The target is an HNH endonuclease from Bacillota.

Target sequence: MENPLHGETTEYNDNRVSLYVGQNGKCSITGEQLQISNMETHHKVSRKDGGKDEYKNLTLIILDIHKLIHAVTEEVVQKYMNKVRKFIDAKNLIKLNKLRNLVGNCELYID

Starting minibinder sequence: SLLEEIYKALKDKKMGKFLKKIAKPLLEKDKDAVEKIEDIVMEIVDEEPKQAKEIKNLTRKLTKMAKNPEQFPKLKSIFKKMLQSLPQ

The predicted pose of the binder on its target:
């Protein structure tokens, strides 16, 4: 029986590898290439809200999208949206807003 | 109204503590103020998940009010009084 209080679980690390392969090494929102310097593993439902490390609850994204998922103020939203704007069409905005809704943030809109 | 939301939050012990923590960056309006507020909010919502949505919504409204030159003096006055009267 593994110790659940010792760092990252084997399930978590196995699923991160599977996600990387399944996403073709690309951000699930923007489609941009994931690199070690910009890759984030995001829990769709946070661990504190009861989210688990299962494959369905994880996704790989770039840092700017991770910031955009959690952004609360209009200024921070605009800062990171400006960085990724060219990759955010209507389809990707829907994906982003689903992730934002899951962490309790309001939806974003593109004029 | 936002002013009514602020008044209500000042009466709640946990919301009052949150407002005290963001007061300085909110009123100083330096270049990085909003990022500092975001970091504070994320720490607080992790500690108080039941109030997370209320905290996030109020943060968004307060930072918007702080940018409005007609509303900022009212916000500043409310927060100055709050900081003078709240326990540490």
């Amino acid at each position: 029986m593994e110790n659940p209080l010792h760092g990252e679980t084997t399930e978590y690390n196995d699923n991160r590898v599977s996600l990387y392969v399944g996403q073709n090494g690309k951000c699930s929102i923007t489609g941009e290439q994931l690199q070690i310097s910009n890759m984030e593993t995001h829990h769709k439902v946070s661990r504190k809200d009861g989210g688990k490390d299962e494959y369905k609850n994880l996704t790989l994204i770039i840092l700017d999208i991770h910031k955009l998922i959690h952004a609360v103020t209009e200024e921070v939203v605009q800062k990171y949206m400006n960085k990724v704007r060219k990759f955010i069409d209507a389809k990707n905005l829907i994906k982003l807003n689903k992730l934002r809704n899951l962490v309790g943030n309001c939806e974003l809109y593109i004029d | 109204s936002l002013l009514e939301e602020i008044y209500k939050a000042l009466k709640d012990k946990k919301m009052g503590k949150f407002l005290k923590k963001i007061a300085k960056p909110l009123l100083e309006k330096d270049k990085d103020a909003v990022e500092k507020i975001e970091d504070i909010v994320m720490e607080i919502v992790d500690e108080e998940p039941k109030q997370a949505k209320e905290i996030k919504n109020l943060t968004r409204k307060l930072t918007k009010m702080a940018k409005n030159p007609e509303q900022f003096p009212k916000l500043k006055s409310i927060f100055k009084k709050m900081l003078q009267s709240l326990p540490q």

All structures and binding effects described here are computed predictions, and none has been measured.

The first variant makes T59→S and K67→N in the binder's fourth helix, replacements predicted to reduce affinity sharply. In the starting design, our reference, T59 rests against target V72 and binder K67 forms a salt bridge with target E75. The variant has no reliable docked position. Serine lacks threonine's methyl group and asparagine lacks lysine's charge and reach, so either loss could matter.

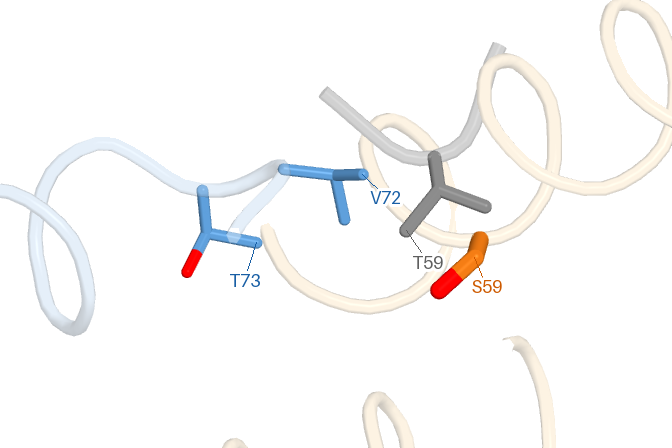
T59→S near target V72 and T73, with the old side chain in gray, the new one in orange and target residues in blue. Dashes in these pictures mark polar contacts in a single prediction; a bond that most other predictions lack is treated as absent in the text.

Carrying E35→Q, E38→I and M42→I, all in the third helix, the binder is expected to bind far worse than the reference. Ordinarily E35 pairs with target K79, while M42 only grazes target H70. E38 lies against target A71, V72, T73 and V76, hydrogen bonding to the V72 and T73 backbone and the T73 side chain. Isoleucine cannot make those bonds, which may be why no convincing complex emerges, though all three replacements are suspects.

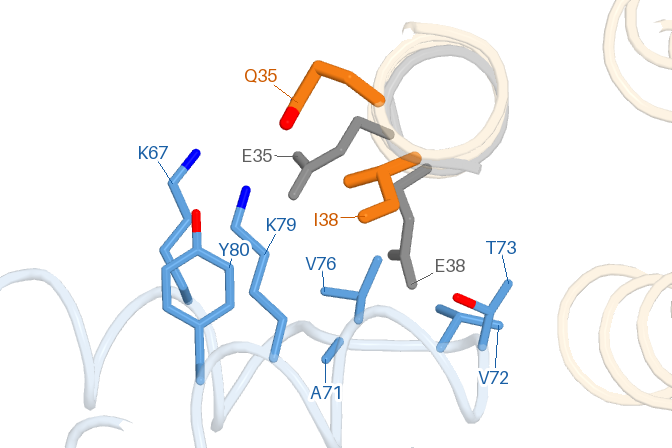
E38→I and E35→Q laid onto the earlier pose, near target V72, T73, V76 and K79.

With E38→L and R60→Q, the modelled interaction loses a great deal of strength, and docking is again uncertain. R60, in the fourth helix, only brushes target V72 and C106. The likelier cause is therefore leucine, which is about the size of glutamate but offers the target backbone no hydrogen-bond acceptor.

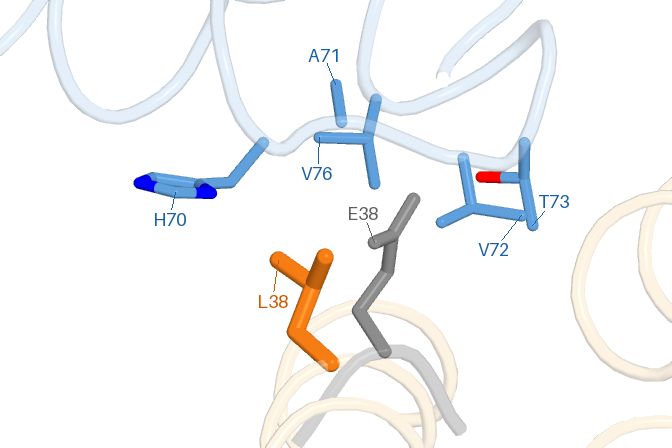
E38→L laid onto the earlier pose, near target A71, V72, T73 and V76.

Once E35→Y and E38→D are made, the predicted interaction is about as strong as in the reference. Aspartate is shorter, yet it keeps the hydrogen bonds to target V72 and T73, which suggests that the carboxylate matters more than its reach. Y35 gives up the salt bridge to target K79 and leans on target V76, so that bridge appears dispensable here. The starting design remains the reference.

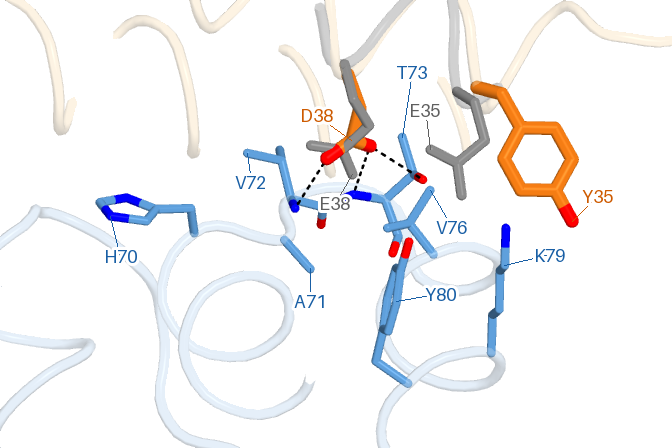
E38→D and E35→Y near target V72, T73, V76 and K79.

Next come V34→N and T59→L, with no real change in predicted binding. V34, in the third helix, sits against target T73 and E75, whereas asparagine concentrates on E75 and hydrogen bonds to it. L59 extends the contact with target V72 to T73, while binder K64 loses its salt bridge to target E74. These gains and losses may cancel, and neither replacement is kept.

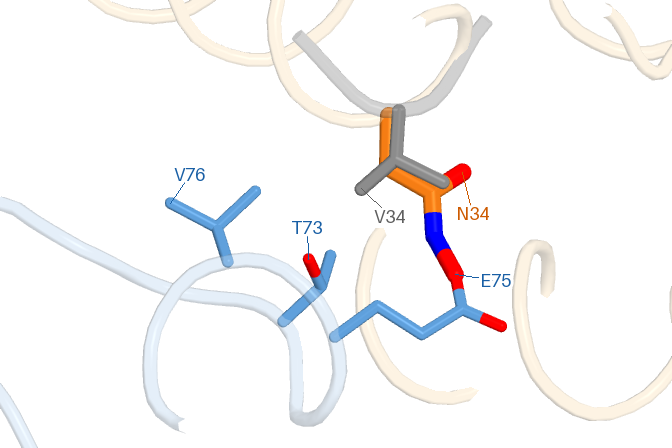
V34→N near target T73, E75 and V76.

Modelling E35→L with M42→T suggests poorer binding. Leucine cannot pair with target K79, and the short threonine is presumably less able than methionine to reach target H70. The variant cannot be placed on the target with confidence, so its contacts do not tell us which replacement is responsible.

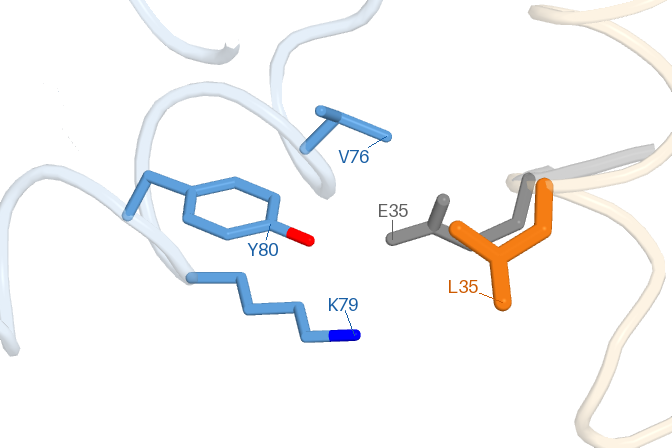
E35→L laid onto the earlier pose, near target V76, K79 and Y80.

The M42→F replacement, made alone, enhances predicted affinity. Where methionine hardly met target H70, phenylalanine lies against both H66 and H70, and a broad, rigid ring plausibly suits these flat histidine side chains. The surroundings adjust too: binder E35 and D39 form salt bridges with target K67, and E35 meets target Y80, while binder T59, T63 and K64 lose contacts along target V72 to E74. This variant becomes the reference.

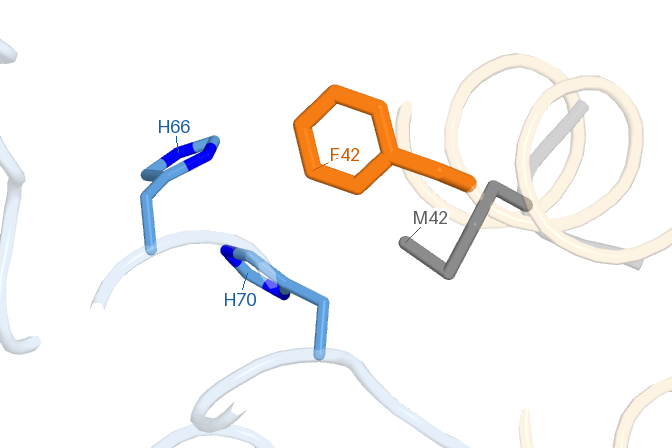
M42→F beside target H66 and H70.

With V34→N and F42→L, the binder is predicted to bind worse than this new reference. N34 again hydrogen bonds to target E75, but leucine leaves target H66 and scarcely reaches H70, and binder E35 loses target K67 and Y80. Since N34 was tolerated in an earlier pairing, I suspect the missing ring, although the two replacements are not separated here.

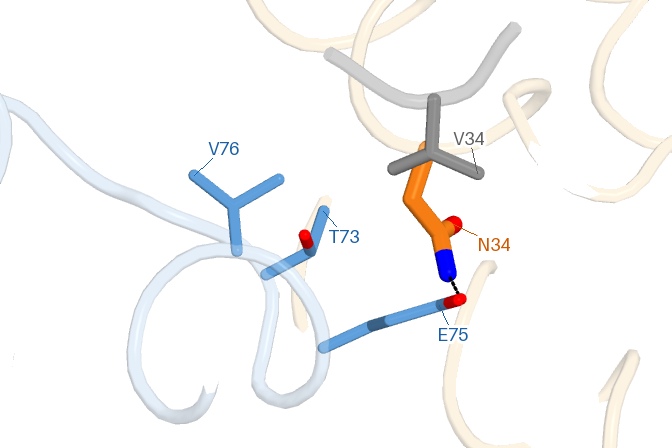
V34→N beside target T73, E75 and V76.

The interaction made by the E38→K variant is computed to be far weaker, with no trustworthy binding arrangement. This single replacement isolates position 38. Lysine puts a positively charged donor where the carboxylate accepted hydrogen bonds from target V72 and T73. Taken with the isoleucine, leucine and aspartate variants, it suggests that this loop of the target needs an acidic partner.

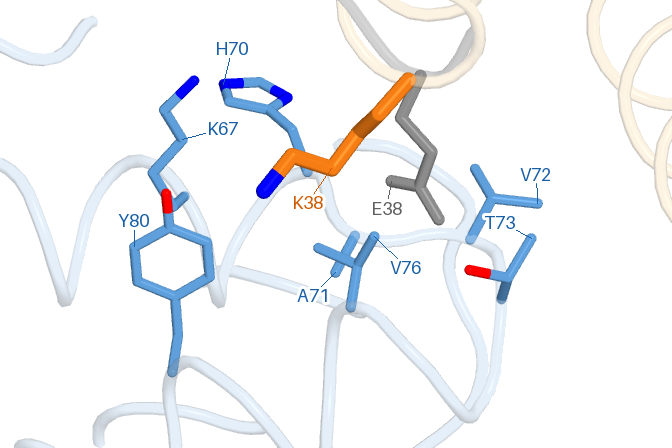
E38→K laid onto the earlier pose, near target A71, V72, T73 and V76.

After S77→K, the predicted interaction is essentially preserved. Position 77 is in the binder's fifth helix, and neither serine nor lysine makes a lasting contact with the target, so the added charge presumably has nothing to act on. The reference keeps its serine.

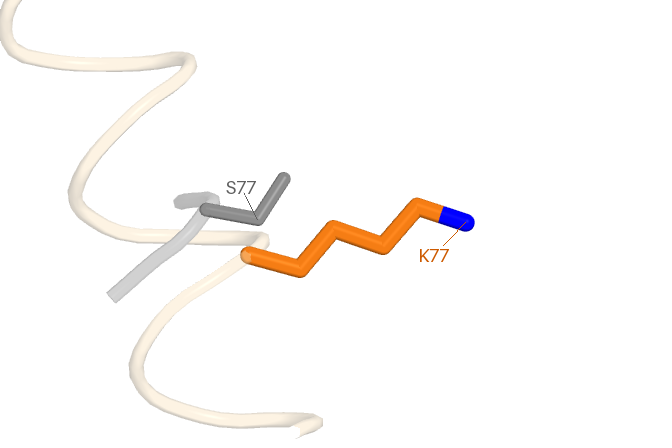
S77→K, with no target residue close enough to be drawn.

E35→V, D39→F and D46→W together give a much worse predicted binder, one with no dependable docking. In the reference, E35 bridges to target K67 and K79 and hydrogen bonds to Y80, D39 also pairs with target K67, and D46 is only in glancing contact with target K48. Swapping all three third-helix acids for hydrophobic side chains probably leaves this basic surface without partners, though added bulk could also contribute.

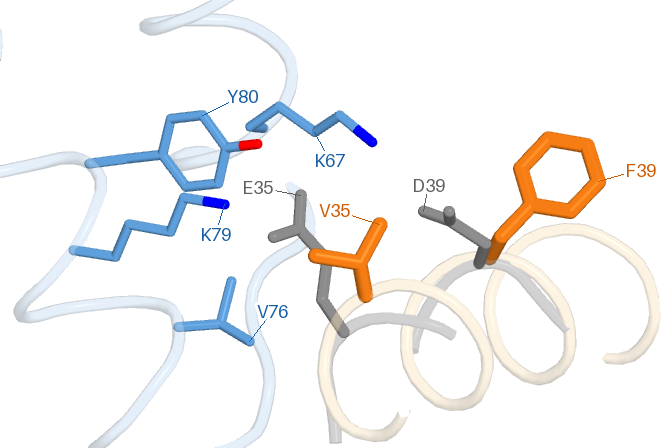
E35→V and D39→F laid onto the earlier pose, near target K67, K79 and Y80.

The calculation for E35→K with F42→N points to much poorer binding. Neither new side chain stays in contact with the target. Lysine would be expected to repel target K67 and K79, and asparagine offers no ring to H66 and H70. The binder shifts, and its E38 loses the hydrogen bond to the target V72 backbone. Binder R60 now engages target V72 and E74, but also comes near the like charge of target R100.

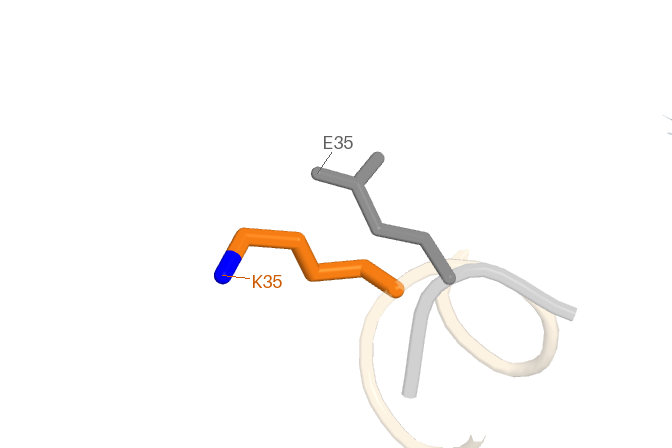
E35→K with the old binder laid onto the new pose, and no target residue close enough to be drawn.

The replacements E38→L, D39→N and K56→R greatly reduce predicted affinity and leave the docking unresolved. Asparagine removes the charge that paired with target K67. Arginine alters a fourth-helix lysine that lay on target V72 and hydrogen bonded to the V103 backbone and N105. Either may cost something, but losing the carboxylate at 38 could well be enough.

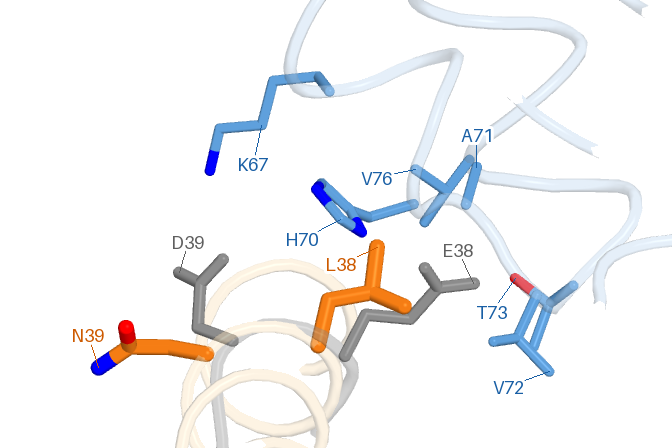
E38→L and D39→N laid onto the earlier pose, near target K67, V72 and T73.

Bearing E38→L, D39→E and R60→V, the binder is expected to bind far worse than the reference, and again finds no credible position. Valine shortens a side chain that rested on target V72. Position 39 stays acidic this time, but that does not rescue the design. The shared feature of these variants is leucine at 38, which strengthens the case against it.

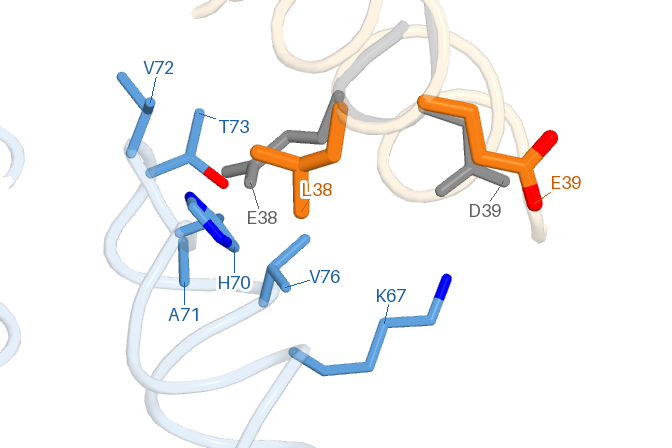
E38→L and D39→E laid onto the earlier pose, near target K67, V72 and T73.

With V34→Y and K56→Y, the modelled interaction gains strength. Y34 covers target T73 and E75 as valine did. Y56 trades lysine's hydrogen bonds for one to target H70, and lies against V72, G104 and N105. A ring with a polar tip seems well suited to spanning these residues, though Y34 may share the credit. Binder P49 and K50, in a loop, also pick up target D49, while binder E35 lets go of target K67 and Y80. Both tyrosines pass into the reference.

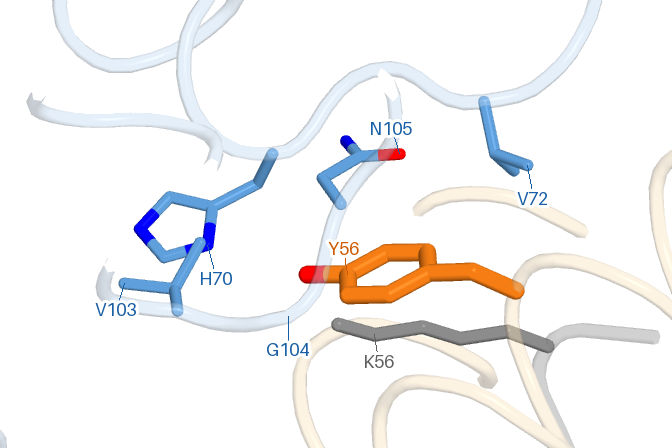
K56→Y among target H70, V72, G104 and N105.

Once E38→D, V41→T and T63→S are introduced, the predicted interaction is strengthened. D38 retains the hydrogen bonds to target V72 and T73. In the third helix, T41 settles against V72, which valine only skimmed, and in the fourth, S63 keeps threonine's contact with T73. Binder I37 now reaches T73 as well, and E35 regains target K67 and Y80. Shorter side chains at 38 and 63 may let the helices seat more closely, but aspartate brought no net gain alongside Y35, and no replacement can be singled out. All three are carried forward.

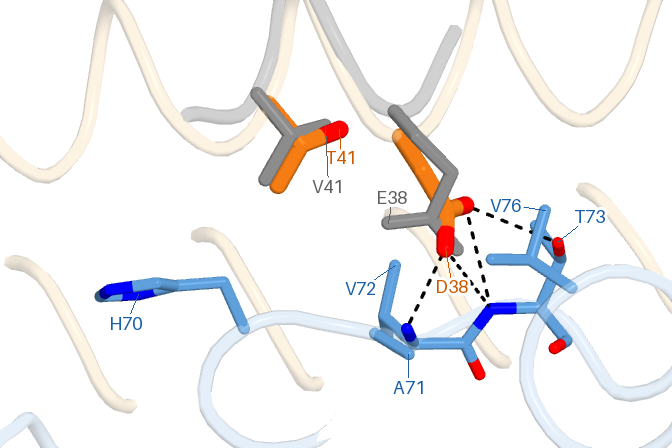
E38→D and V41→T near target A71, V72, T73 and V76.

Y34→F gives no appreciable change in predicted binding. Phenylalanine lies against target T73 and E75 just as tyrosine does, so the hydroxyl appears to contribute little. The reference keeps Y34.

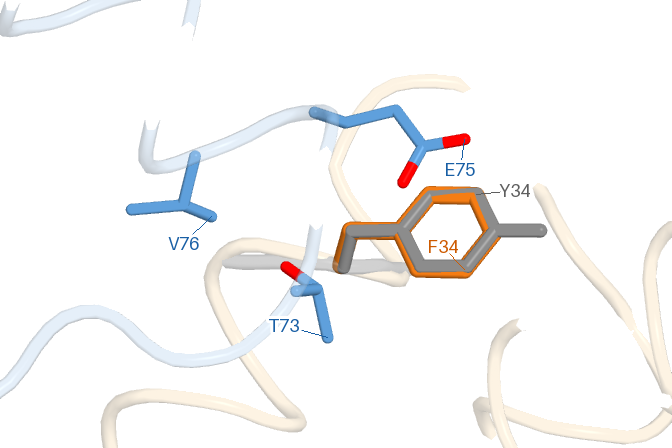
Y34→F beside target T73, E75 and V76.

The best design overall thus carries V34→Y, E38→D, V41→T, M42→F, K56→Y and T63→S. It has a confidently modelled interface and is predicted to bind far better than the starting design.

Final sequence: SLLEEIYKALKDKKMGKFLKKIAKPLLEKDKDAYEKIDDITFEIVDEEPKQAKEIYNLTRKLSKMAKNPEQFPKLKSIFKKMLQSLPQ

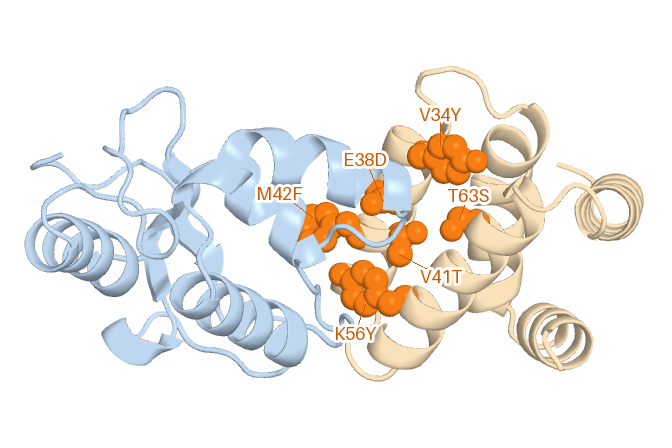
The whole final complex, with the target in pale blue, the binder in pale orange and side chains that differ from the start as orange spheres.

What the predictions favor above all is an acid at binder position 38, aspartate or glutamate, hydrogen bonding to the target's V72–T73 loop. Around it they favor aromatic side chains: phenylalanine at 42 against target H70, and tyrosine at 56 reaching from H70 to G104 and N105. That tyrosine arrived with a ring at 34, over target T73 and E75, where tyrosine and phenylalanine serve equally. Small residues at 41, 59 and 63 complete the fit around the loop, although 59 also tolerated leucine.

At the edges, the favored design matches charges, with binder E35 and D39 facing the target's K67 and K79, binder K50 facing target D49, and binder K67 facing target E74 and E75. The evidence for these pairs is less direct, and 35 accepted tyrosine in one combination. The clearest thing to avoid is a hydrophobic or basic residue at 38. The predictions also discourage giving up the ring at 42, and stripping or reversing the negative charge that faces the target's lysines.